# Mutating a nanobody against the StAR-related lipid transfer protein 9 FHA domain

The target is the FHA domain of human StAR-related lipid transfer protein 9.

Target sequence: LKEGTTKIGRIDSDQEQDIVLQGQWIERDHCTITSACGVVVLRPARGARCTVNGREVTASCRLTQGAVITLG

Starting nanobody, numbered sequentially rather than by an antibody scheme: EVQLVESGGGLVQPGGSLTLSCAASGSIYSILDMAWYRQAPGKKRELVAGITSFGLLIYMDSVKGRFTISRDNAKNSVYLQMNSLRAEDTAVYYCTAEVIDEESDKRHRYWGQGTLVTVSS

Predicted structure:
């Protein structure tokens, strides 16, 4: 996971994605993960299905070490 | 130079299990992440599961609860335990890692040659 922003989404997005996903429930710009100064935050796009530790998240969510993220 | 070597693929019946292994070797300063991708015939390569140096575990929803990714940092290895396998899991599975190379001191992404998993009755 790189310092800065990792973009996660489909290959047909207008933006280049760092991690490319495919699937029925994957948005073009599905989410981003930002890592800075030891703080890691997941930012789901509007309507993008994301879970953290089994819990669906729709807003920015700070991640802790060992968090389990499911996309789609 | 860094090499990734996959093993553990094969033919298995639906509902069966396989464990994939991948070992990284070579001029490694640090491994930032390791992941498994797969590519079925006629399809694009897709992420299956990943594990980062921060300890995040990332799964595609279709494999959650069935596949488990793990990492052994002392062996520079990543594993994918695959349970409850289905026909749609049939693909070539590729190990990948982003590594800081000792020689260049720069980040590079390396890929294995792939290991075939076939789920068929």
């Amino acid at each position: 996971l790189k310092e800065g922003t990792t973009k996660i989404g489909r290959i047909d997005s207008d933006q280049e994605q760092d991690i490319v996903l495919q699937g029925q429930w994957i948005e073009r710009d599905h989410c981003t993960i930002t890592s800075a100064c030891g703080v890691v935050v997941l930012r789901p796009a509007r309507g993008a299905r994301c879970t953290v530790n089994g819990r669906e998240v729709t807003a920015s969510c700070r991640l802790t070490q060992g968090a389990v993220i499911t996309l789609g | 130079e860094v090499q990734l070597v996959e093993s553990g693929g094969g033919l298995v019946q639906p509902g069966g299990s396989l464990t994939l292994s991948c070992a990284a070797s070579g001029s490694i300063y640090s491994i930032l992440d390791m992941a498994w991708y797969r590519q079925a015939p006629g399809k694009k390569r897709e992420l299956v599961a990943g594990i980062t140096s921060f300890g995040l575990l990332i799964y595609m929803d279709s494999v959650k609860g069935r596949f488990t990714i793990s990492r052994d940092n002392a062996k520079n290895s990543v594993y994918l335990q695959m349970n409850s396998l289905r026909a749609e899991d049939t693909a070539v599975y590729y190990c990948t890692a982003e590594v800081i190379d000792e020689e260049s001191d720069k980040r590079h992404r390396y890929w294995g040659q792939g290991t075939l998993v076939t789920v068929s009755s």

Every structure and every effect on binding described here comes from computation, not from experiment.

## I28T/F54H

Binder I28, in CDR1, has no steady contact with the target, while F54, in CDR2, rests against target V40, T64 and Q65. In mutant I28T/F54H, predicted binding is slightly diminished. T28 makes no lasting contact either, and H54 trades the phenylalanine's partners for target L1. Lost packing may explain the small cost, though neither mutation is isolated. The starting design is kept.

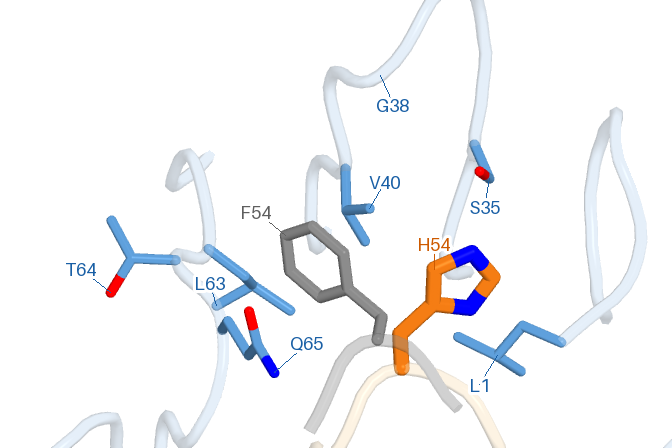
F54H near target L1, V40, T64 and Q65, with the old side chain gray, the new one orange and target residues blue. The close-ups each come from a single predicted structure, whose polar contacts are dashed; a bond that most other predictions lack is treated as absent in the text.

## I58F

Binder I58, in CDR2, lies against target strand residues I69 and L71. Carrying I58F, the binder roughly matches the starting design in modelled binding. The ring keeps target I69 and reaches I33 in place of L71, probably an even exchange of hydrophobic contacts. The mutation is not adopted.

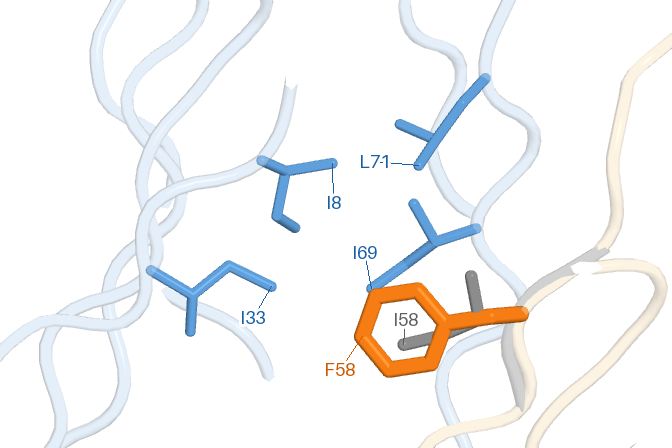
I58F among target I8, I33, I69 and L71.

## F54H/L56I/R109H

In CDR2, binder F54 covers target V40, T64 and Q65, and binder L56 meets target L63, A67 and I69. R109, in CDR3, has no steady partner. The F54H/L56I/R109H variant is predicted to bind worse than the starting design. H54 retains only target V40, I56 exchanges target A67 for V40, and H109 stays unengaged. Reduced packing at position 54 is a plausible cause.

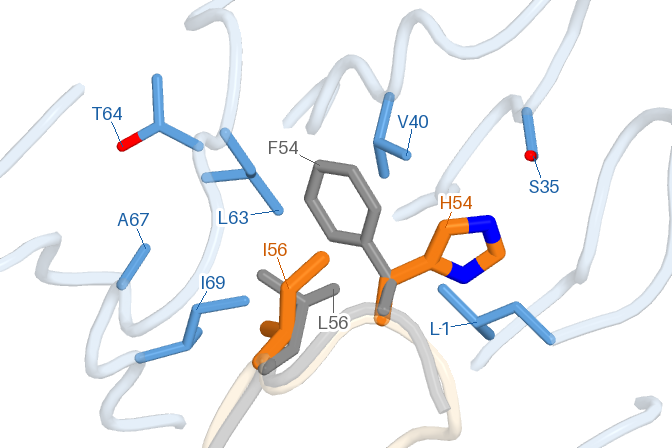
L56I and F54H near target V40, L63, A67 and I69.

## Y59S

Binder Y59, in CDR2, sets its ring against target V68, while its backbone hydrogen-bonds to the backbone of target I69 and L71. Should the starting design carry Y59S, its affinity is expected to fall. No reliable bound structure emerges, so the new contacts are unknown. Serine can form the same backbone bonds, which suggests that the large side chain matters too.

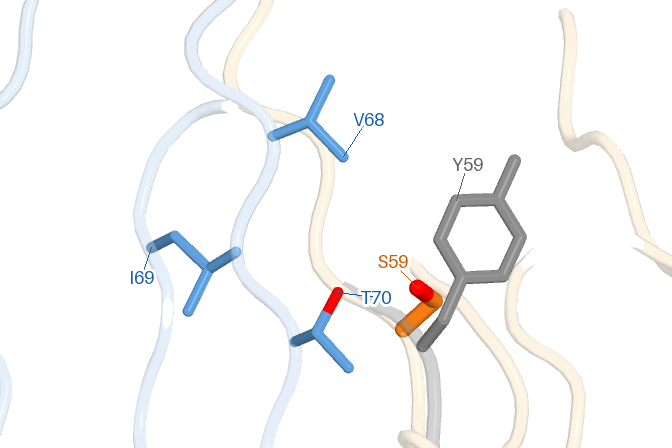
Y59S beside target V68, I69 and T70.

## F54Y/Y59L/R107E

Binder F54 touches target V40, T64 and Q65, binder Y59 runs along target V68, I69 and L71, and R107 in CDR3 meets target K2. With F54Y/Y59L/R107E, the nanobody is predicted to bind less strongly. The complex cannot be modelled with confidence, and no single mutation can be blamed. The starting design remains the best so far.

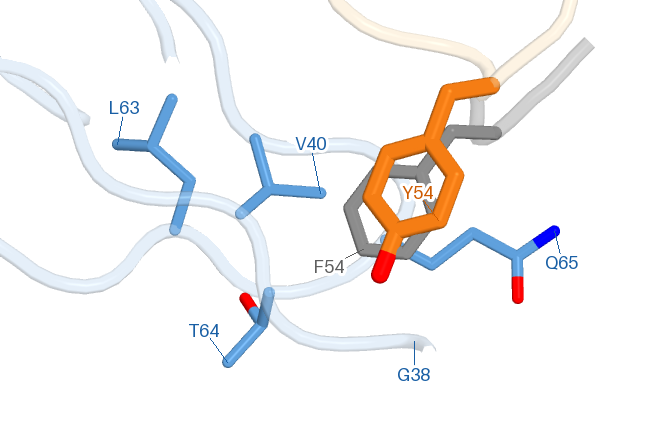
F54Y near target V40, T64 and Q65.

## S53N

Binder S53 sits in CDR2 without a steady target contact. For S53N, the computed verdict on binding is favorable, and this becomes the best design so far. N53 only grazes target L1. Its longer amide side chain may reach the target more easily, but so faint a contact hardly explains the gain.

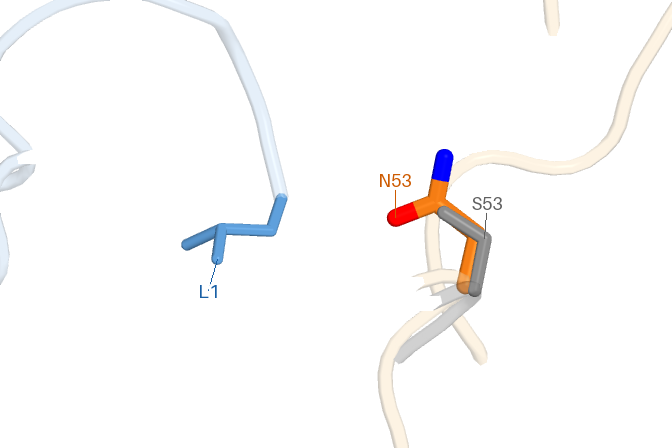
S53N beside target L1.

## L32H/F54H/R109H

In the S53N design, L32 of CDR1 shares a backbone hydrogen bond with target L1. Binder F54 still covers target V40, T64 and Q65, and binder R109 is unengaged. In mutant L32H/F54H/R109H, predicted binding is diminished. Neither H32 nor H109 holds a contact, while H54 touches target L1 and V40 and hydrogen-bonds to target S35. That bond apparently does not offset the lost contacts, and the mutations are dropped.

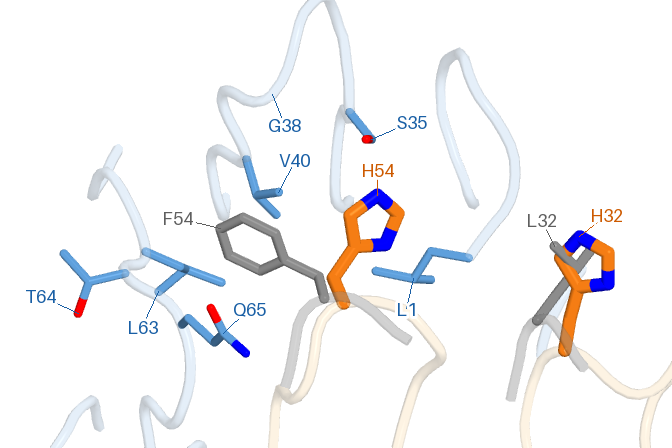
F54H and L32H with target L1, S35, V40 and Q65.

## F54H/L56I

Binder F54 lies on target V40, T64 and Q65, and binder L56 on target L63 and I69. Carrying F54H/L56I, the binder underperforms the S53N design in modelled binding. I56 adds target V40, but H54 loses target T64 and Q65, and binder L32 loses its backbone bond to target L1. As before with this pair, the histidine seems to give up packing without finding a replacement.

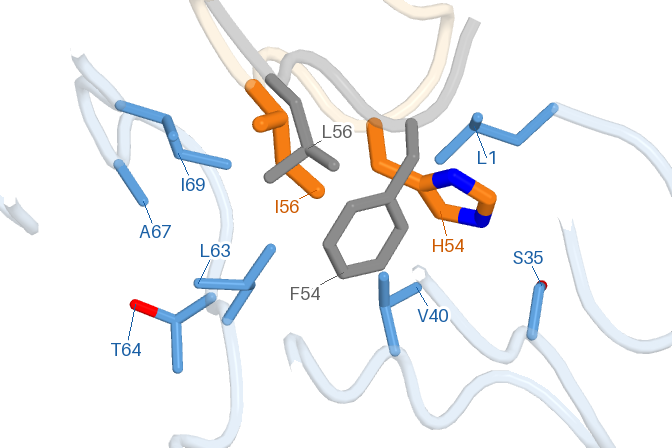
L56I and F54H near target V40, L63, T64 and I69.

## S30N/L32H/L56I

In CDR1, binder S30 has no steady partner and L32 bonds to the backbone of target L1. Binder L56 contacts target L63 and I69. The S30N/L32H/L56I variant is predicted to bind better, and all three mutations join S53N in the best design so far.

N30 stays unengaged, H32 brushes target L1, and I56 adds target V40. Elsewhere, binder D33 hydrogen-bonds to the target L1 backbone, binder I100 meets target K2, and binder R107 bonds to target T6. Branched isoleucine may suit its hydrophobic patch, but L56I and L32H each appeared in weaker mutants alongside F54H, so the credit belongs to the combination.

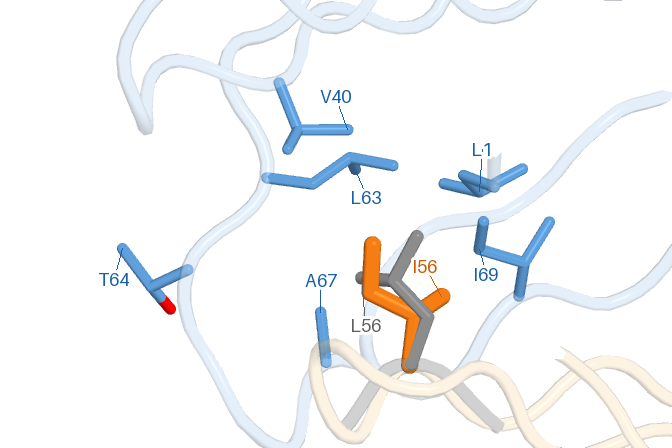
L56I among target V40, L63 and I69.

## I100E

Binder I100, in CDR3, now leans on target K2. Should the best design so far carry I100E, its affinity is expected to fall. E100 forms no salt bridge with the lysine, nor any other steady contact. The likely lesson is that an opposite charge does not automatically replace nonpolar packing, since glutamate can remain comfortably in water.

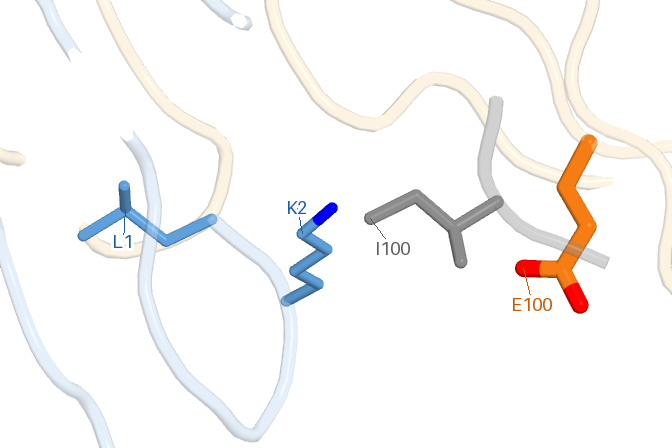
I100E near target L1 and K2.

## H32T/T52R/L57F

Binder H32 grazes target L1, and T52 in CDR2 rests on it. Binder L57 touches target V68 and pairs its backbone with target A67 and I69. With H32T/T52R/L57F, the nanobody is predicted to bind far less strongly than the best design so far.

T32 loses contact, R52 adds a hydrogen bond to target T6, and F57 keeps the pairing while adding target G66. However, binder D33 and N53 lose their bonds to target L1, as does binder R45 to target Q22. The bulkier side chains may displace their neighbors.

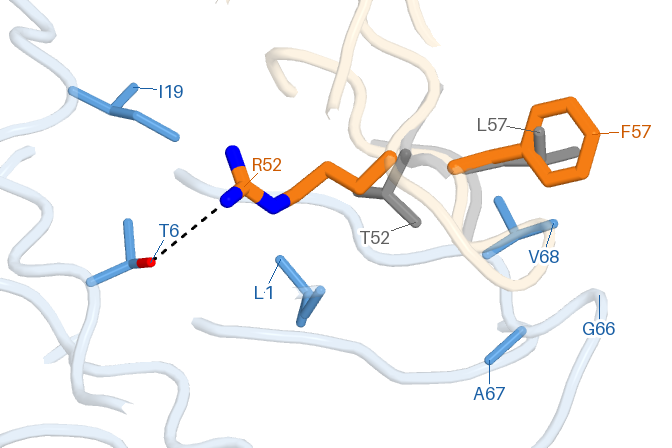
L57F and T52R with target L1, T6, G66 and V68.

## L57P

Binder L57 lies against target V68, held by backbone hydrogen bonds to target A67 and I69. Carrying L57P, the binder falls far short of the best design so far in modelled binding. Its placement on the target is uncertain. Proline lacks a backbone NH and restricts the chain's shape, so it probably breaks the strand pairing.

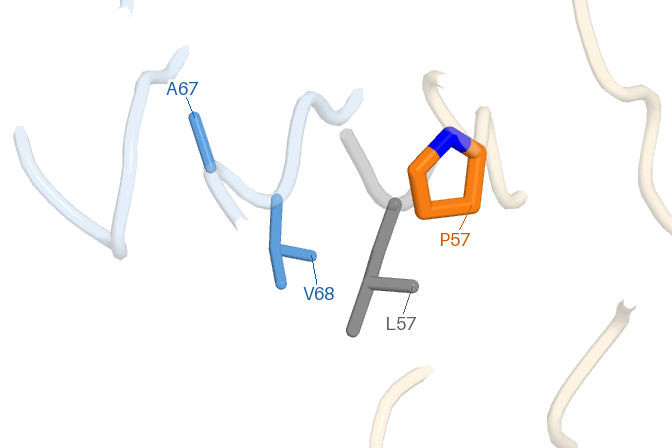
L57P beside target A67 and V68.

## F54L/I56Y

Binder F54 covers target V40, T64 and Q65, and binder I56 fits against target V40, L63 and I69. The F54L/I56Y variant is predicted to bind far worse than the best design so far, and it yields no trustworthy complex. Tyrosine may be too large for the patch that isoleucine occupies, although its effect is not isolated.

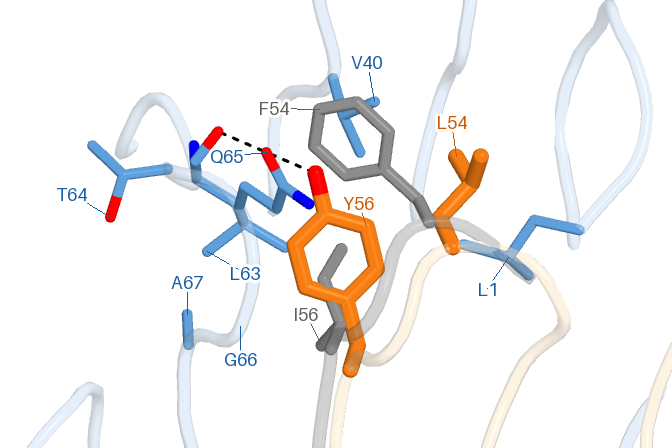
I56Y and F54L near target V40, L63, T64 and Q65.

## G55Q/Y59R

In CDR2, binder G55 pairs its backbone with target G66. Binder Y59 does so with target I69 and L71, and also touches target V68. Should the best design so far carry G55Q/Y59R, its affinity is expected to fall sharply. No dependable structure shows why. Replacing a flexible glycine and putting a charge beside a valine could each disturb the paired strand.

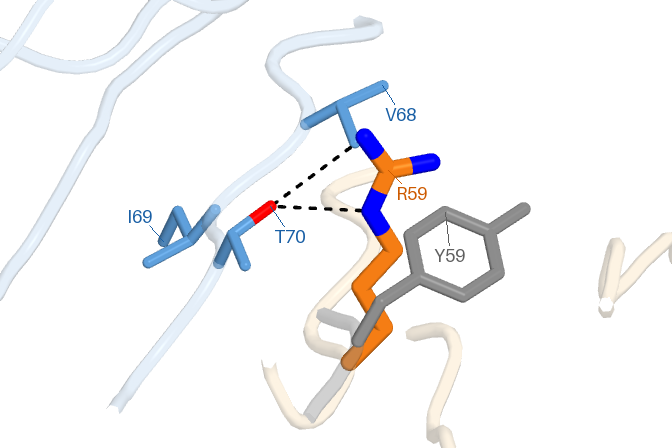
Y59R beside target V68, I69 and T70.

## R109H

Binder R109 makes only glancing contact with target D18 and I19. With R109H, the nanobody is predicted to bind about as strongly as the best design so far. H109 has no steady partner, which suggests that the arginine contributes little in this design. R109 is kept.

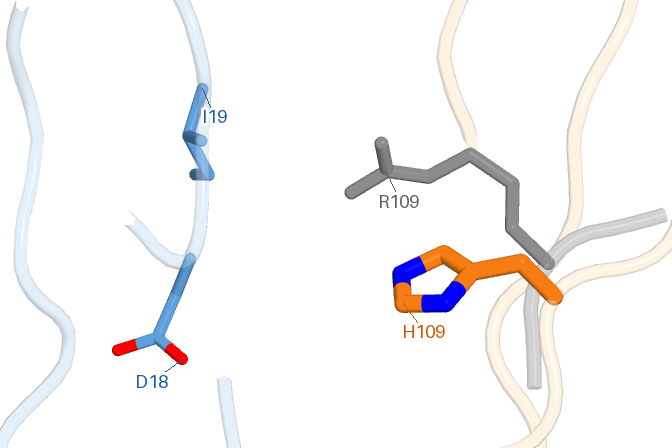
R109H near target D18 and I19.

## F54L

The ring of binder F54 spans target V40, T64 and Q65. For F54L alone, the computed verdict on binding is unfavorable. L54 merely skims target V40, Q65 and G66, and binder I100 loses target K2. Leucine is hydrophobic but may be too small to cover this surface. F54 stays.

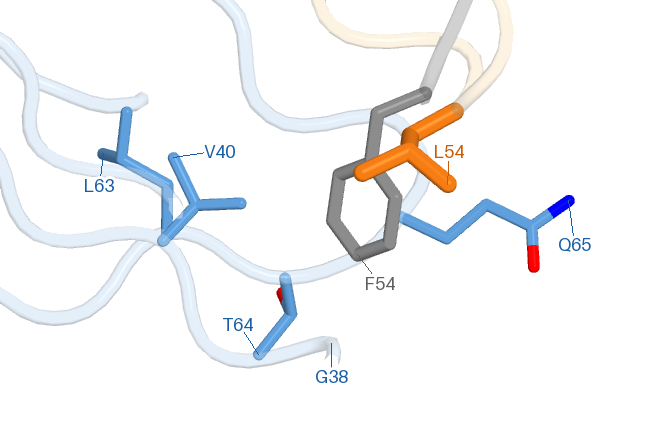
F54L near target V40, T64 and Q65.

## I28T/F54L

Here the unengaged binder I28 changes together with F54, the partner of target V40, T64 and Q65. In mutant I28T/F54L, predicted binding is roughly preserved, and the best design so far is unchanged.

L54 forms a backbone hydrogen bond with target G66, binder H32 bonds to the target L1 backbone, and binder L47 reaches target I19. These gains may compensate for the missing ring. T28 has no steady contact, so its part in the recovery is unexplained.

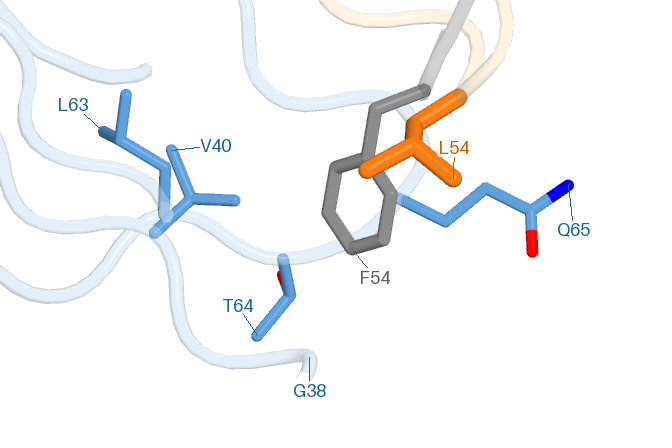
F54L with target G38, V40, L63, T64 and Q65.

## D33V/F54H

Binder D33, in CDR1, hydrogen-bonds to the backbone of target L1, and binder F54 rests on target V40, T64 and Q65. Carrying D33V/F54H, the binder far outperforms the best design so far in modelled binding, and both mutations are kept.

V33 settles against target I19. H54 contacts target L1, S35 and V40, with hydrogen bonds to target S35 and the K2 backbone. Binder H32 also bonds to target T6, and binder Y37 to the target V20 backbone. Every earlier F54H mutant retained D33, so replacing that charge with a hydrophobic group may let the histidine sit more favorably. D33V is not tested alone, however, and its share is unknown.

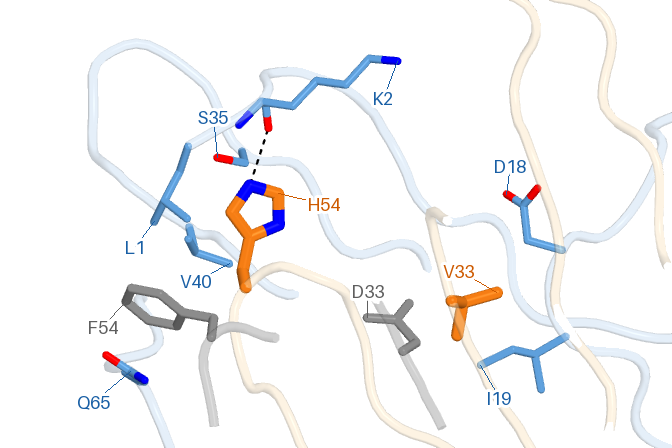
F54H and D33V with target L1, K2, I19, S35 and V40.

## G55D

Binder G55 meets target G66 through a backbone hydrogen bond. Should the D33V/F54H design also carry G55D, its affinity is expected to fall. D55 keeps that bond and adds packing and a hydrogen bond with target Q65. Other contacts shift, however: binder H32 leaves target T6 for D18, and binder Y37 loses its packing against target V20. The local gain may come at the expense of the wider fit, and G55 is kept.

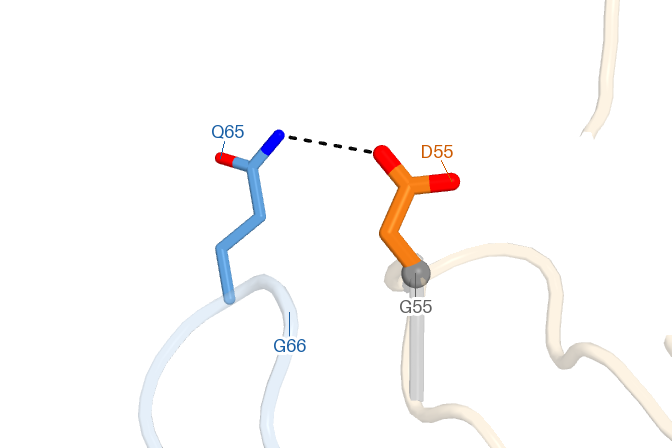
G55D beside target Q65 and G66.

## The final design and what the target wants

The best design overall carries S30N/L32H/D33V/S53N/F54H/L56I. It is predicted to bind far better than the starting nanobody, and its interface is modelled with confidence.

Final sequence: EVQLVESGGGLVQPGGSLTLSCAASGSIYNIHVMAWYRQAPGKKRELVAGITNHGILIYMDSVKGRFTISRDNAKNSVYLQMNSLRAEDTAVYYCTAEVIDEESDKRHRYWGQGTLVTVSS

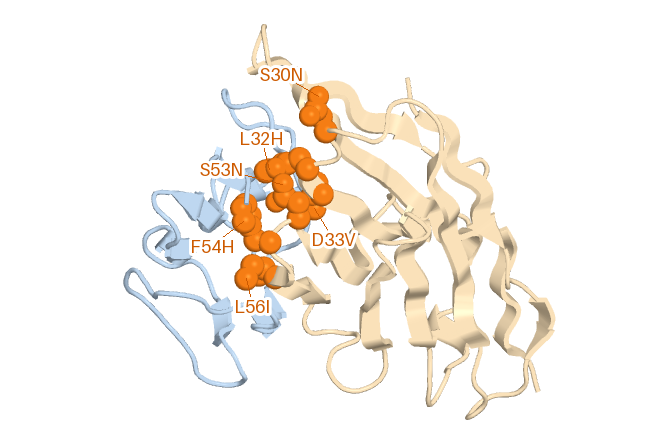
The final complex, with the target pale blue, the binder pale orange and the side chains that differ from the start as orange spheres.

The predictions favor a binder whose CDR2 lies along the target as an extra strand, with binder G55, L57, Y59 and framework D61 bonding to the backbone of target G66, A67, I69 and L71. They favor glycine at 55, a medium aliphatic residue at 56, leucine at 57 and tyrosine at 59, while 58 accepts isoleucine or phenylalanine.

Beside this strand, they favor valine at binder position 33, against target I19, together with a hydrogen-bonding histidine at 54. Framework Y37, K44, R45 and L47 hold the target from I19 to Q22. In CDR3, E102 and R107 form salt bridges with target K2 and D18, respectively, though neither is tested alone.

The predictions argue against proline at 57, serine at 59, aspartate at 55 and glutamate at 100. Histidine at 54 with D33 still present, and bulkier residues at 52, 56 or 57, also warrant caution, although that evidence comes only from combined mutations.